# Shaping a nanobody against a DUF2442 protein

The target is a DUF2442 domain-containing protein from Pseudomonadota.

Target sequence: MYPSVKHVVPAEDYTLSIDFDNGERGTLDMKPFLDFGVFQRLKDRAAFNRVRVVFDTVEWDTGIDLDPEFVYRKCRLLNTQQSDAPTHISESAKPA

Starting nanobody: QVQLQESGGGLVQAGGSLRLSCAASGGTSSIVLMGWFRQAPGKEREFVAASNRLDDYPYYADSVRGRFTISRDNAKNTVYLEMNSLKPEDTAVYYCAATNSLSSRYYSPSKYNFWGQGTQVTVSS

Predicted complex (target, then binder):
Amino acid sequence: MYPSVKHVVPAEDYTLSIDFDNGERGTLDMKPFLDFGVFQRLKDRAAFNRVRVVFDTVEWDTGIDLDPEFVYRKCRLLNTQQSDAPTHISESAKPA
Amino acid sequence: QVQLQESGGGLVQAGGSLRLSCAASGGTSSIVLMGWFRQAPGKEREFVAASNRLDDYPYYADSVRGRFTISRDNAKNTVYLEMNSLKPEDTAVYYCAATNSLSSRYYSPSKYNFWGQGTQVTVSS
């Protein structure tokens, strides 16, 4: 199960800043993918920048979209870090 | 321009195994997702398995999960389908297919741009 994309912002270095509906935030680096398939069209900076949220994922104006599970799987999450070493323990109540 | 060449089909007894191969040529940088569909007589073409070249993530139809394994050799632009524990219900023409995108609708034949000619797999009881 994967969270839905809520917000996306493109950057000049071909990365996407992504907020998920579960409160997580992350960065998706598109550079490794730009040599393949339809993603080659996104090397054009203007095309790359015309990205938006559609349903639970991202879509570019050219109609290029991404499997939302792939987006979450490849996103480097930023908001989940506890900056310090984990104190660890689960203070959480464990669901059954 | 992409061309897909299947091999490895044949006749096998129930419980047996086969390995299918599909080699891609011509403009292979356009391929993102590559895999297999199958069609039994009188039935619609149905999804079997696919490999995502962007991170080699495998996709499987529920009917084959645990029995079939897809793998990829990027240097040869080839995907393999190892089919184990075969059942008569697996009898079909197996088609290699490829697409230049990575859509959540990877199970739909309409999302695939390139198709092989098919290879017959027959599983006898």
């Amino acid at each position: 199960m994967y969270p839905s994309v809520k917000h996306v912002v493109p950057a000049e270095d071909y990365t996407l800043s992504i907020d998920f509906d579960n409160g997580e935030r992350g960065t998706l680096d598109m550079k490794p993918f730009l040599d393949f398939g339809v993603f080659q069209r996104l090397k054009d900076r203007a095309a790359f920048n015309r990205v938006r949220v559609v349903f639970d994922t991202v879509e570019w104006d050219t109609g290029i979209d991404l499997d939302p599970e792939f987006v979450y799987r490849k996103c480097r999450l930023l908001n989940t870090q506890q900056s310090d070493a984990p104190t660890h323990i689960s203070e959480s109540a464990k669901p059954a | 321009q992409v061309q897909l060449q299947e091999s490895g089909g044949g006749l096998v007894q129930a419980g047996g195994s086969l390995r299918l191969s599909c080699a891609a040529s011509g403009g292979t940088s356009s391929i993102v997702l590559m895999g297999w569909f199958r069609q039994a007589p009188g039935k619609e073409r149905e999804f079997v398995a696919a490999s995502n070249r962007l991170d080699d993530y495998p996709y499987y139809a529920d009917s084959v999960r645990g029995r079939f394994t897809i793998s990829r050799d990027n240097a040869k632009n080839t995907v393999y389908l190892e089919m184990n524990s075969l059942k008569p219900e697996d009898t079909a023409v197996y088609y290699c297919a490829a697409t230049n995108s990575l859509s959540s609708r990877y199970y739909s034949p309409s999302k695939y741009n390139f198709w092989g000619q098919g290879t017959q797999v027959t599983v006898s009881s």

Numbering is sequential along each chain, without an antibody scheme. The target's site combines an aromatic patch (F33, F36, F39, F70), an exposed backbone stretch (G37, V38), acidic loop residues (D56, D65, D67) and a helix bearing R73 and K74. Nobody has measured binding here: all structures and outcomes are computed predictions. Each trial mutates the working design, the best one so far.

## The target's helix and acidic loops

Q: What happens with D55N in CDR2 and S101D in CDR3?

A: Computed binding falls sharply, and no reliable pose emerges. Binder D55 originally packs against target F70 and K74 and forms a salt bridge with R73, while S101 grazes target V38. Asparagine cannot form that bridge, but either mutation could be responsible.

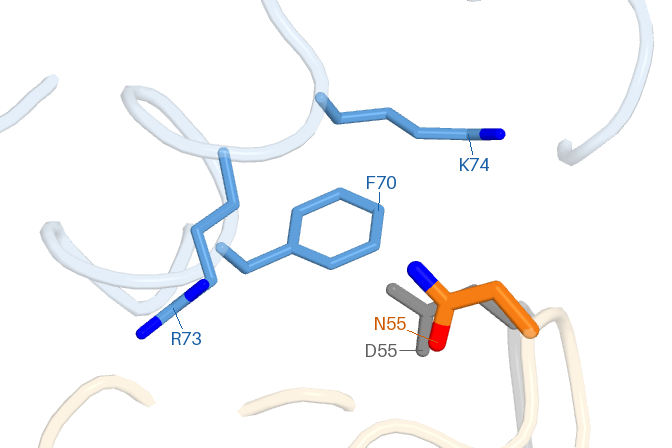
D55N beside target F70, R73 and K74, with the old side chain gray, the new one orange and target residues blue. Only one of the repeated predictions is pictured each time, with dashes for its possible hydrogen bonds; the text goes by what most predictions agree on, which may be fewer bonds.

Q: What does S101K do alone?

A: It too brings a large predicted loss, with no trustworthy pose. Although the serine only brushes target V38, a long, charged replacement may not fit there.

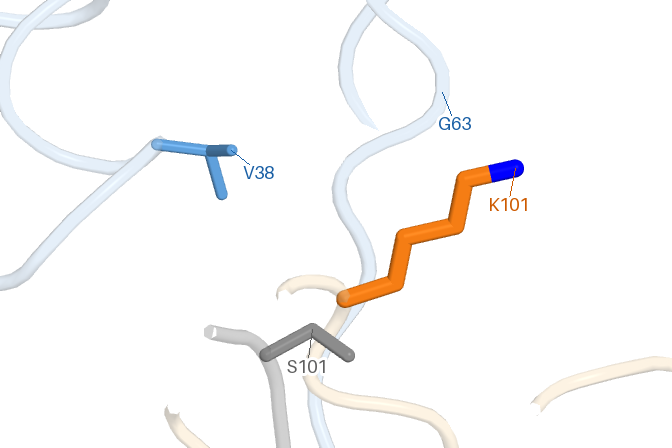
S101K with target V38 and G63.

Q: How do S104R and R105Y fare in CDR3?

A: They are predicted to improve binding, and both enter the working design. Binder S104 scarcely reaches target D67 and P68, whereas arginine packs on P68 and forms a salt bridge with D56. Position 105 makes no lasting contact either way, so the bridge is the likelier cause.

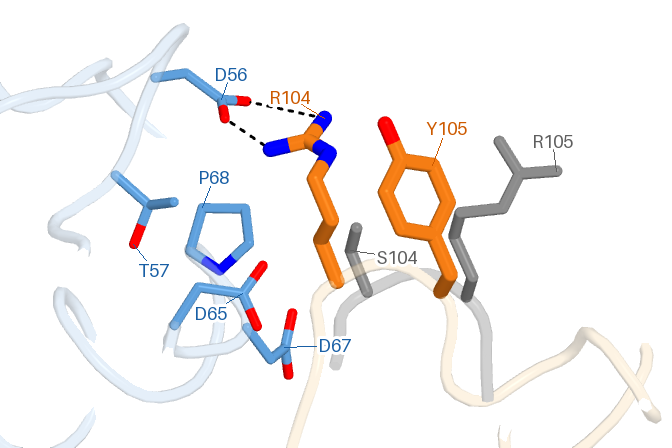
S104R and R105Y with target D56, D65, D67 and P68.

## CDR3 and its CDR2 neighbours

Q: What follows from N100D in CDR3?

A: Computed binding goes up, and the mutation is kept. Like asparagine, aspartate packs against target G37 and V38 and makes a backbone hydrogen bond with V38. Binder S101 now rests on V38 too, perhaps because the loop sits more snugly.

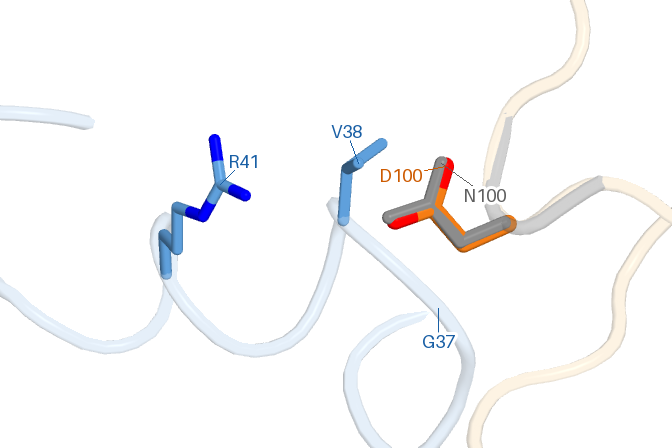
N100D with target G37, V38 and R41.

Q: What about Y57H in CDR2 with S103R in CDR3?

A: The predicted effect is strongly negative. Histidine packs on target R73 as tyrosine does. Arginine turns a glancing contact with target D65 and D67 into a salt bridge with D65 and a hydrogen bond to the G63 backbone. These contacts leave the loss unexplained.

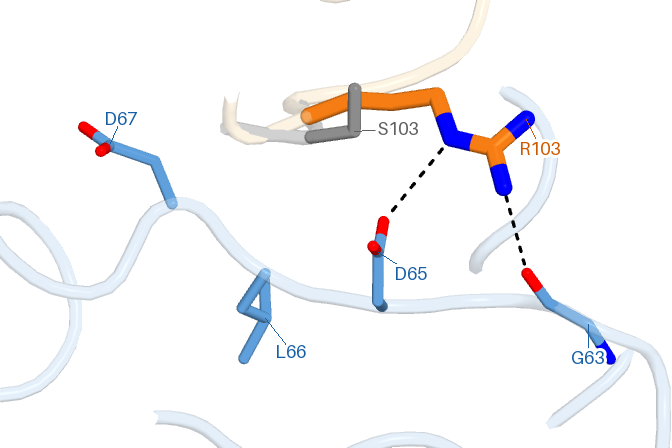
S103R with target G63, D65 and D67.

Q: What is the effect of Y57Q?

A: Predicted binding is essentially unchanged, and the working design retains tyrosine. Glutamine still lies against target R73, suggesting that a ring is optional. Meanwhile CDR3 gains contacts with target D65 and L66 but loses packing on P68.

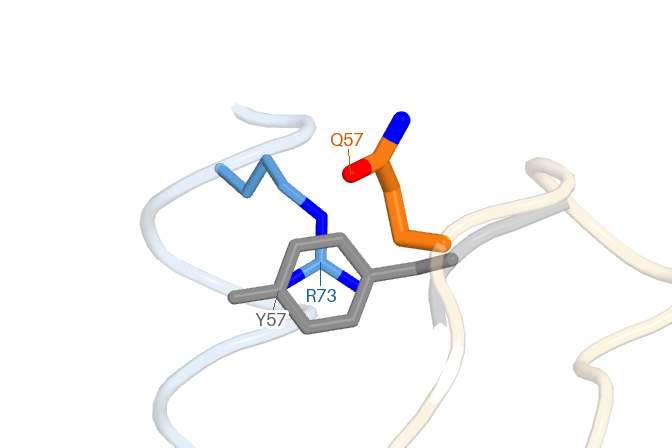
Y57Q with target R73.

Q: How does D55Y combine with R104K?

A: The pair is predicted to impair binding severely. Tyrosine packs along the target helix and hydrogen-bonds to the R73 backbone, but the salt bridge disappears, and binder L54 leaves target F39 and F70. Lysine preserves the bridge to target D56 while losing contact with F55. Either mutation may contribute.

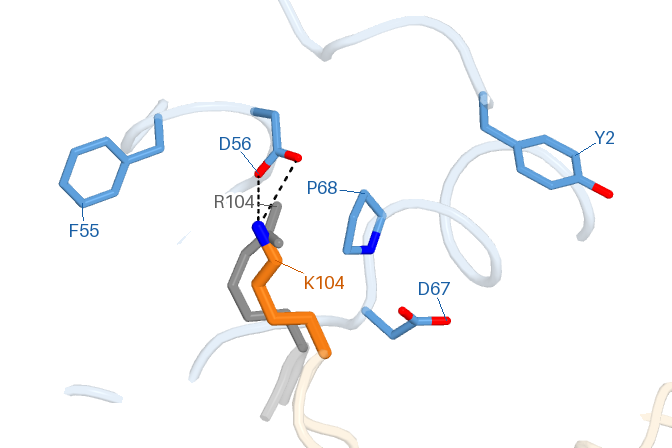
R104K with target F55, D56 and P68.

## The target's backbone stretch and aromatic patch

Q: What comes of D100E with S101T?

A: Computed binding goes down. Glutamate keeps the backbone bond to target V38 but no longer packs against that residue, while threonine touches V38 as serine does. Both side chains are larger, and either might disturb a close fit.

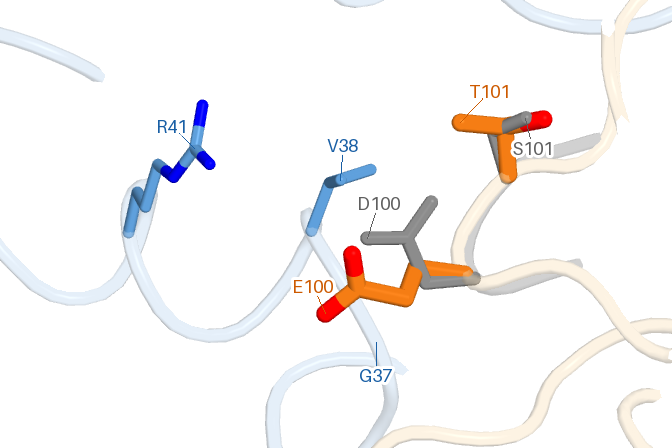
D100E and S101T with target G37, V38 and R41.

Q: And D100L alone?

A: This is also a poorer predicted binder. The backbone bond to target V38 survives, but packing on G37 and V38 goes, as does binder L102's backbone bond to target D67. New contacts elsewhere apparently fail to compensate, suggesting that a short, polar residue seats the loop better.

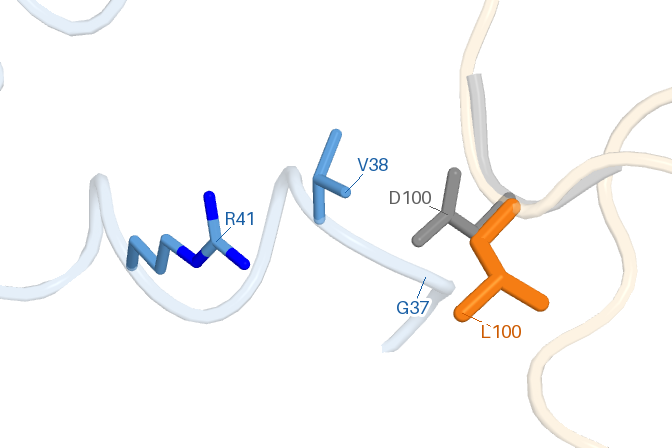
D100L with target G37, V38 and R41.

Q: What do R53Y and L54R in CDR2 do alongside S101A?

A: They produce a large predicted loss. Binder position 53 loses its packing on target F36. L54 spans target F33, F36, F39 and F70, but arginine reaches only the first two. Alanine still touches target V38. Putting a charge into the aromatic patch is a plausible cause, though it is not tested alone.

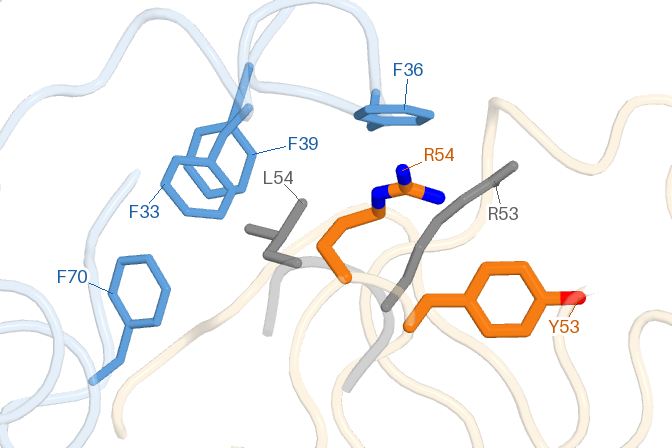
L54R and R53Y with target F33, F36, F39 and F70.

Q: Where do Y57F and S101Y lead?

A: Computed binding drops steeply. The new rings keep the contacts with target R73 and V38 respectively, but binder L102 comes off target F39. Since position 57 tolerates glutamine, bulk at 101 is the stronger suspect.

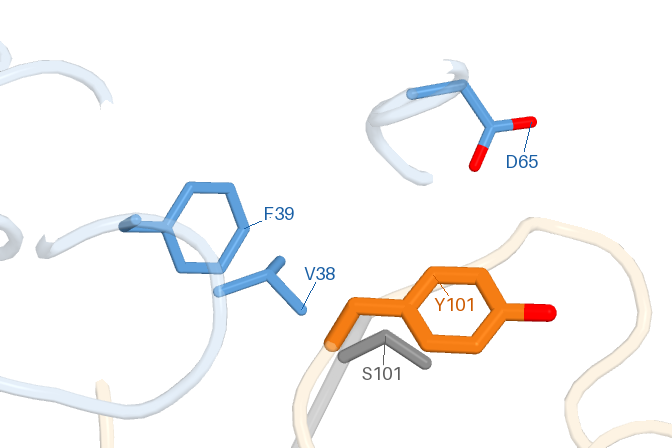
S101Y with target V38, F39 and D65.

Q: What happens when V32I in CDR1 joins S101W and L102Y in CDR3?

A: The result is a far poorer predicted binder with no dependable pose. Beforehand, binder V32 packs on target F36 and F39, S101 on V38, and L102 on F39 and F70. Enlarging all three may overcrowd the patch.

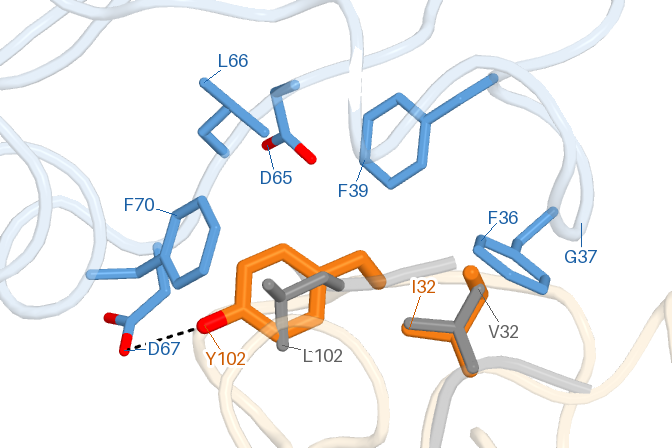
L102Y and V32I with target F36, F39, D67 and F70.

## The rim and centre of the interface

Q: How do P58L in CDR2 and Y106F and N113L in CDR3 fare?

A: They give a predicted gain, and all are carried forward. Binder F106 packs on target D67, where tyrosine has no stable contact, while positions 58 and 113 remain without one. Binder Y59 gains a hydrogen bond to target R73, and S103 and the R104 backbone bond to D65, although packing on F39 and P68 decreases. No single mutation can be credited.

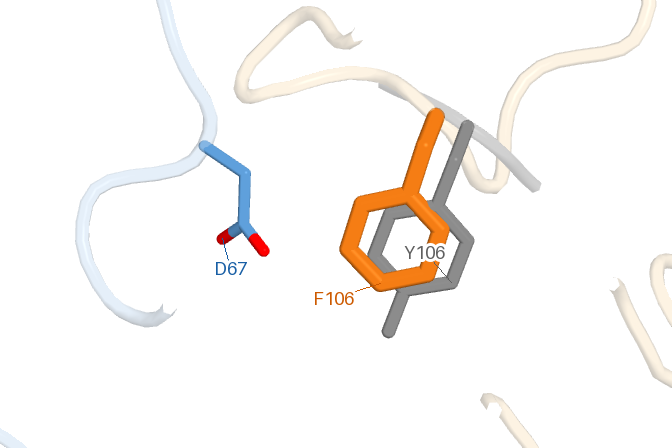
Y106F with target D67.

Q: What does Y57E change?

A: It is predicted to impair binding. Glutamate keeps the packing on target R73 and adds a salt bridge, but binder Y59 loses its hydrogen bond to target D67, and both bonds to D65 vanish. Because neutral glutamine is tolerated in an earlier design, the charge may be unfavorable near the target's acidic residues.

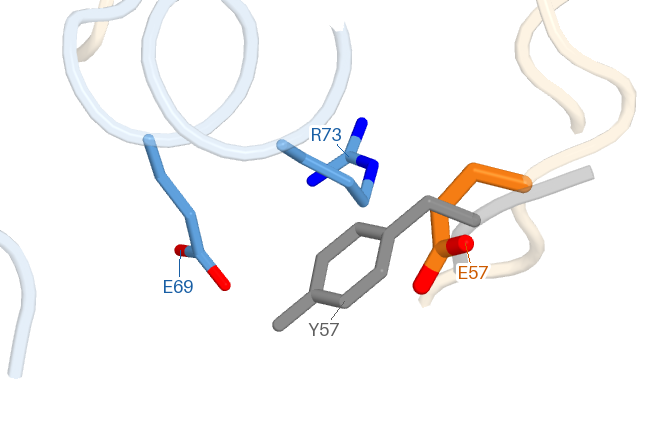
Y57E with target E69 and R73.

Q: What if R104S restores the original serine?

A: Computed binding falls a long way. The salt bridge to target D56 and backbone bond to D65 give way to faint contact with D67 and P68, and binder S103 also releases D65. This isolates position 104 and suggests that arginine anchors CDR3 to the acidic loops.

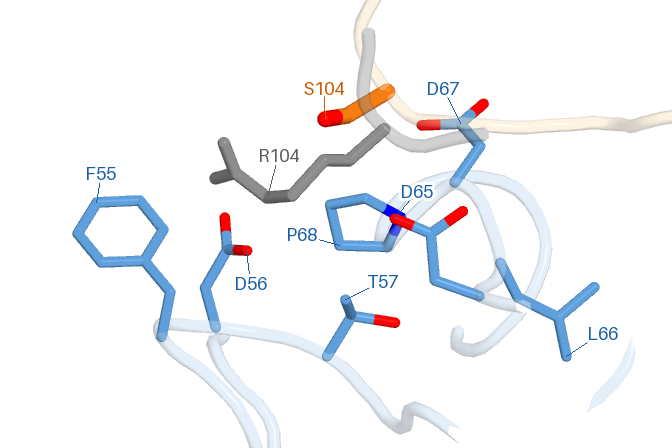
R104S with target D56, D65, D67 and P68.

Q: How does D55Y fare with S103T?

A: The predicted loss is large, and the pose shifts. Tyrosine packs on target F70, R73 and K74 without aspartate's salt bridge, and threonine loses serine's hydrogen bond to target D65. Every trial that replaces binder D55 fares badly, but each includes another mutation.

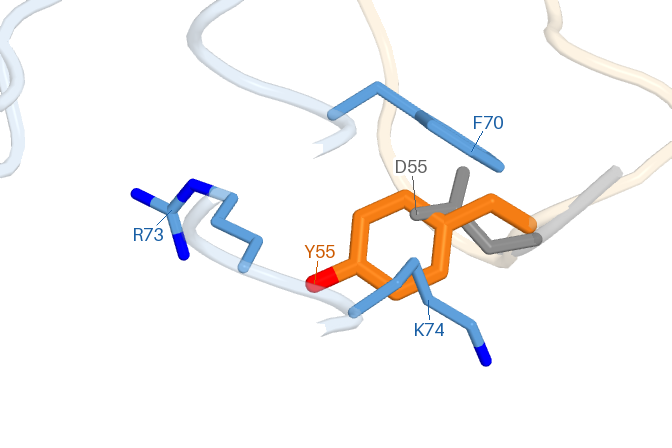
D55Y with target F70, R73 and K74, the old binder overlaid on the new pose.

Q: What does L102Y do by itself?

A: The predicted effect is strongly negative. Leucine packs on target F70 and forms a backbone bond with D67. Tyrosine touches F39, D67 and F70 but loses that bond, and binder Y59, S103 and R104 lose hydrogen bonds to D67 or D65. The larger ring probably displaces the loop.

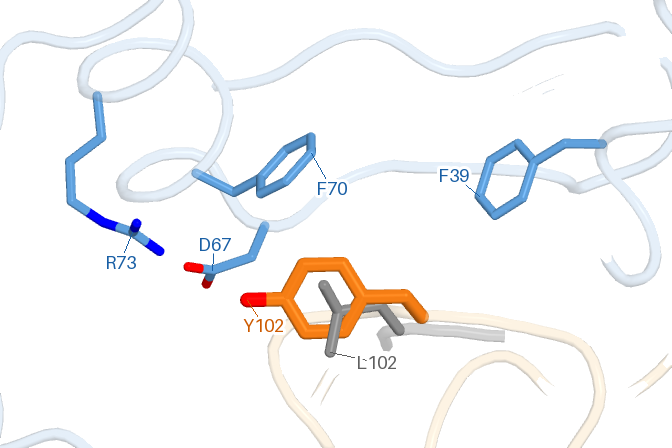
L102Y with target F39, D67, F70 and R73, the old binder overlaid on the new pose.

## What the target wants

The best design carries P58L, N100D, S104R, R105Y, Y106F and N113L. It is a far better predicted binder than the start, with a confidently modelled interface.

Final nanobody: QVQLQESGGGLVQAGGSLRLSCAASGGTSSIVLMGWFRQAPGKEREFVAASNRLDDYLYYADSVRGRFTISRDNAKNTVYLEMNSLKPEDTAVYYCAATDSLSRYFYSPSKYLFWGQGTQVTVSS

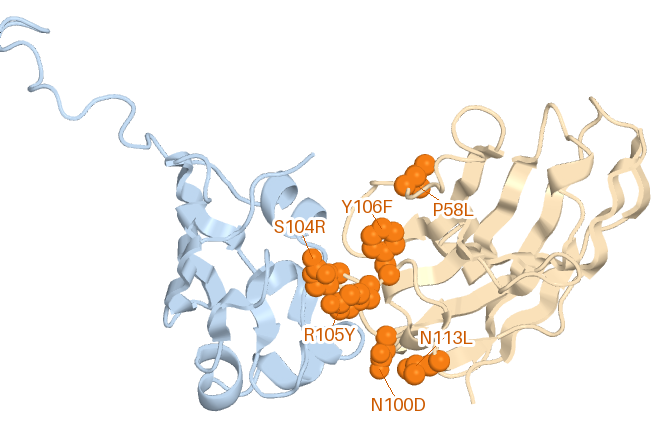
The final complex, with the target pale blue, the binder pale orange and side chains that differ from the start as orange spheres.

The predictions favor aliphatic side chains against the target's phenylalanines, supplied by binder V32, L54 and L102. They favor aspartate at binder position 100 beside target G37 and V38, and arginine at 104 to reach target D56. Binder D55 pairing with target R73 also looks worth preserving, though it is never tested alone. Around these, binder Y59 and S103 provide hydrogen bonds, F106 covers target D67, and position 57 accepts tyrosine or glutamine.

The predictions argue against tyrosine at 102, lysine and probably other bulky residues at 101, leucine at 100 and glutamate at 57. An extra salt bridge or wider packing is no guarantee of a predicted gain, especially when the hydrogen bonds to target D65 and D67 are lost.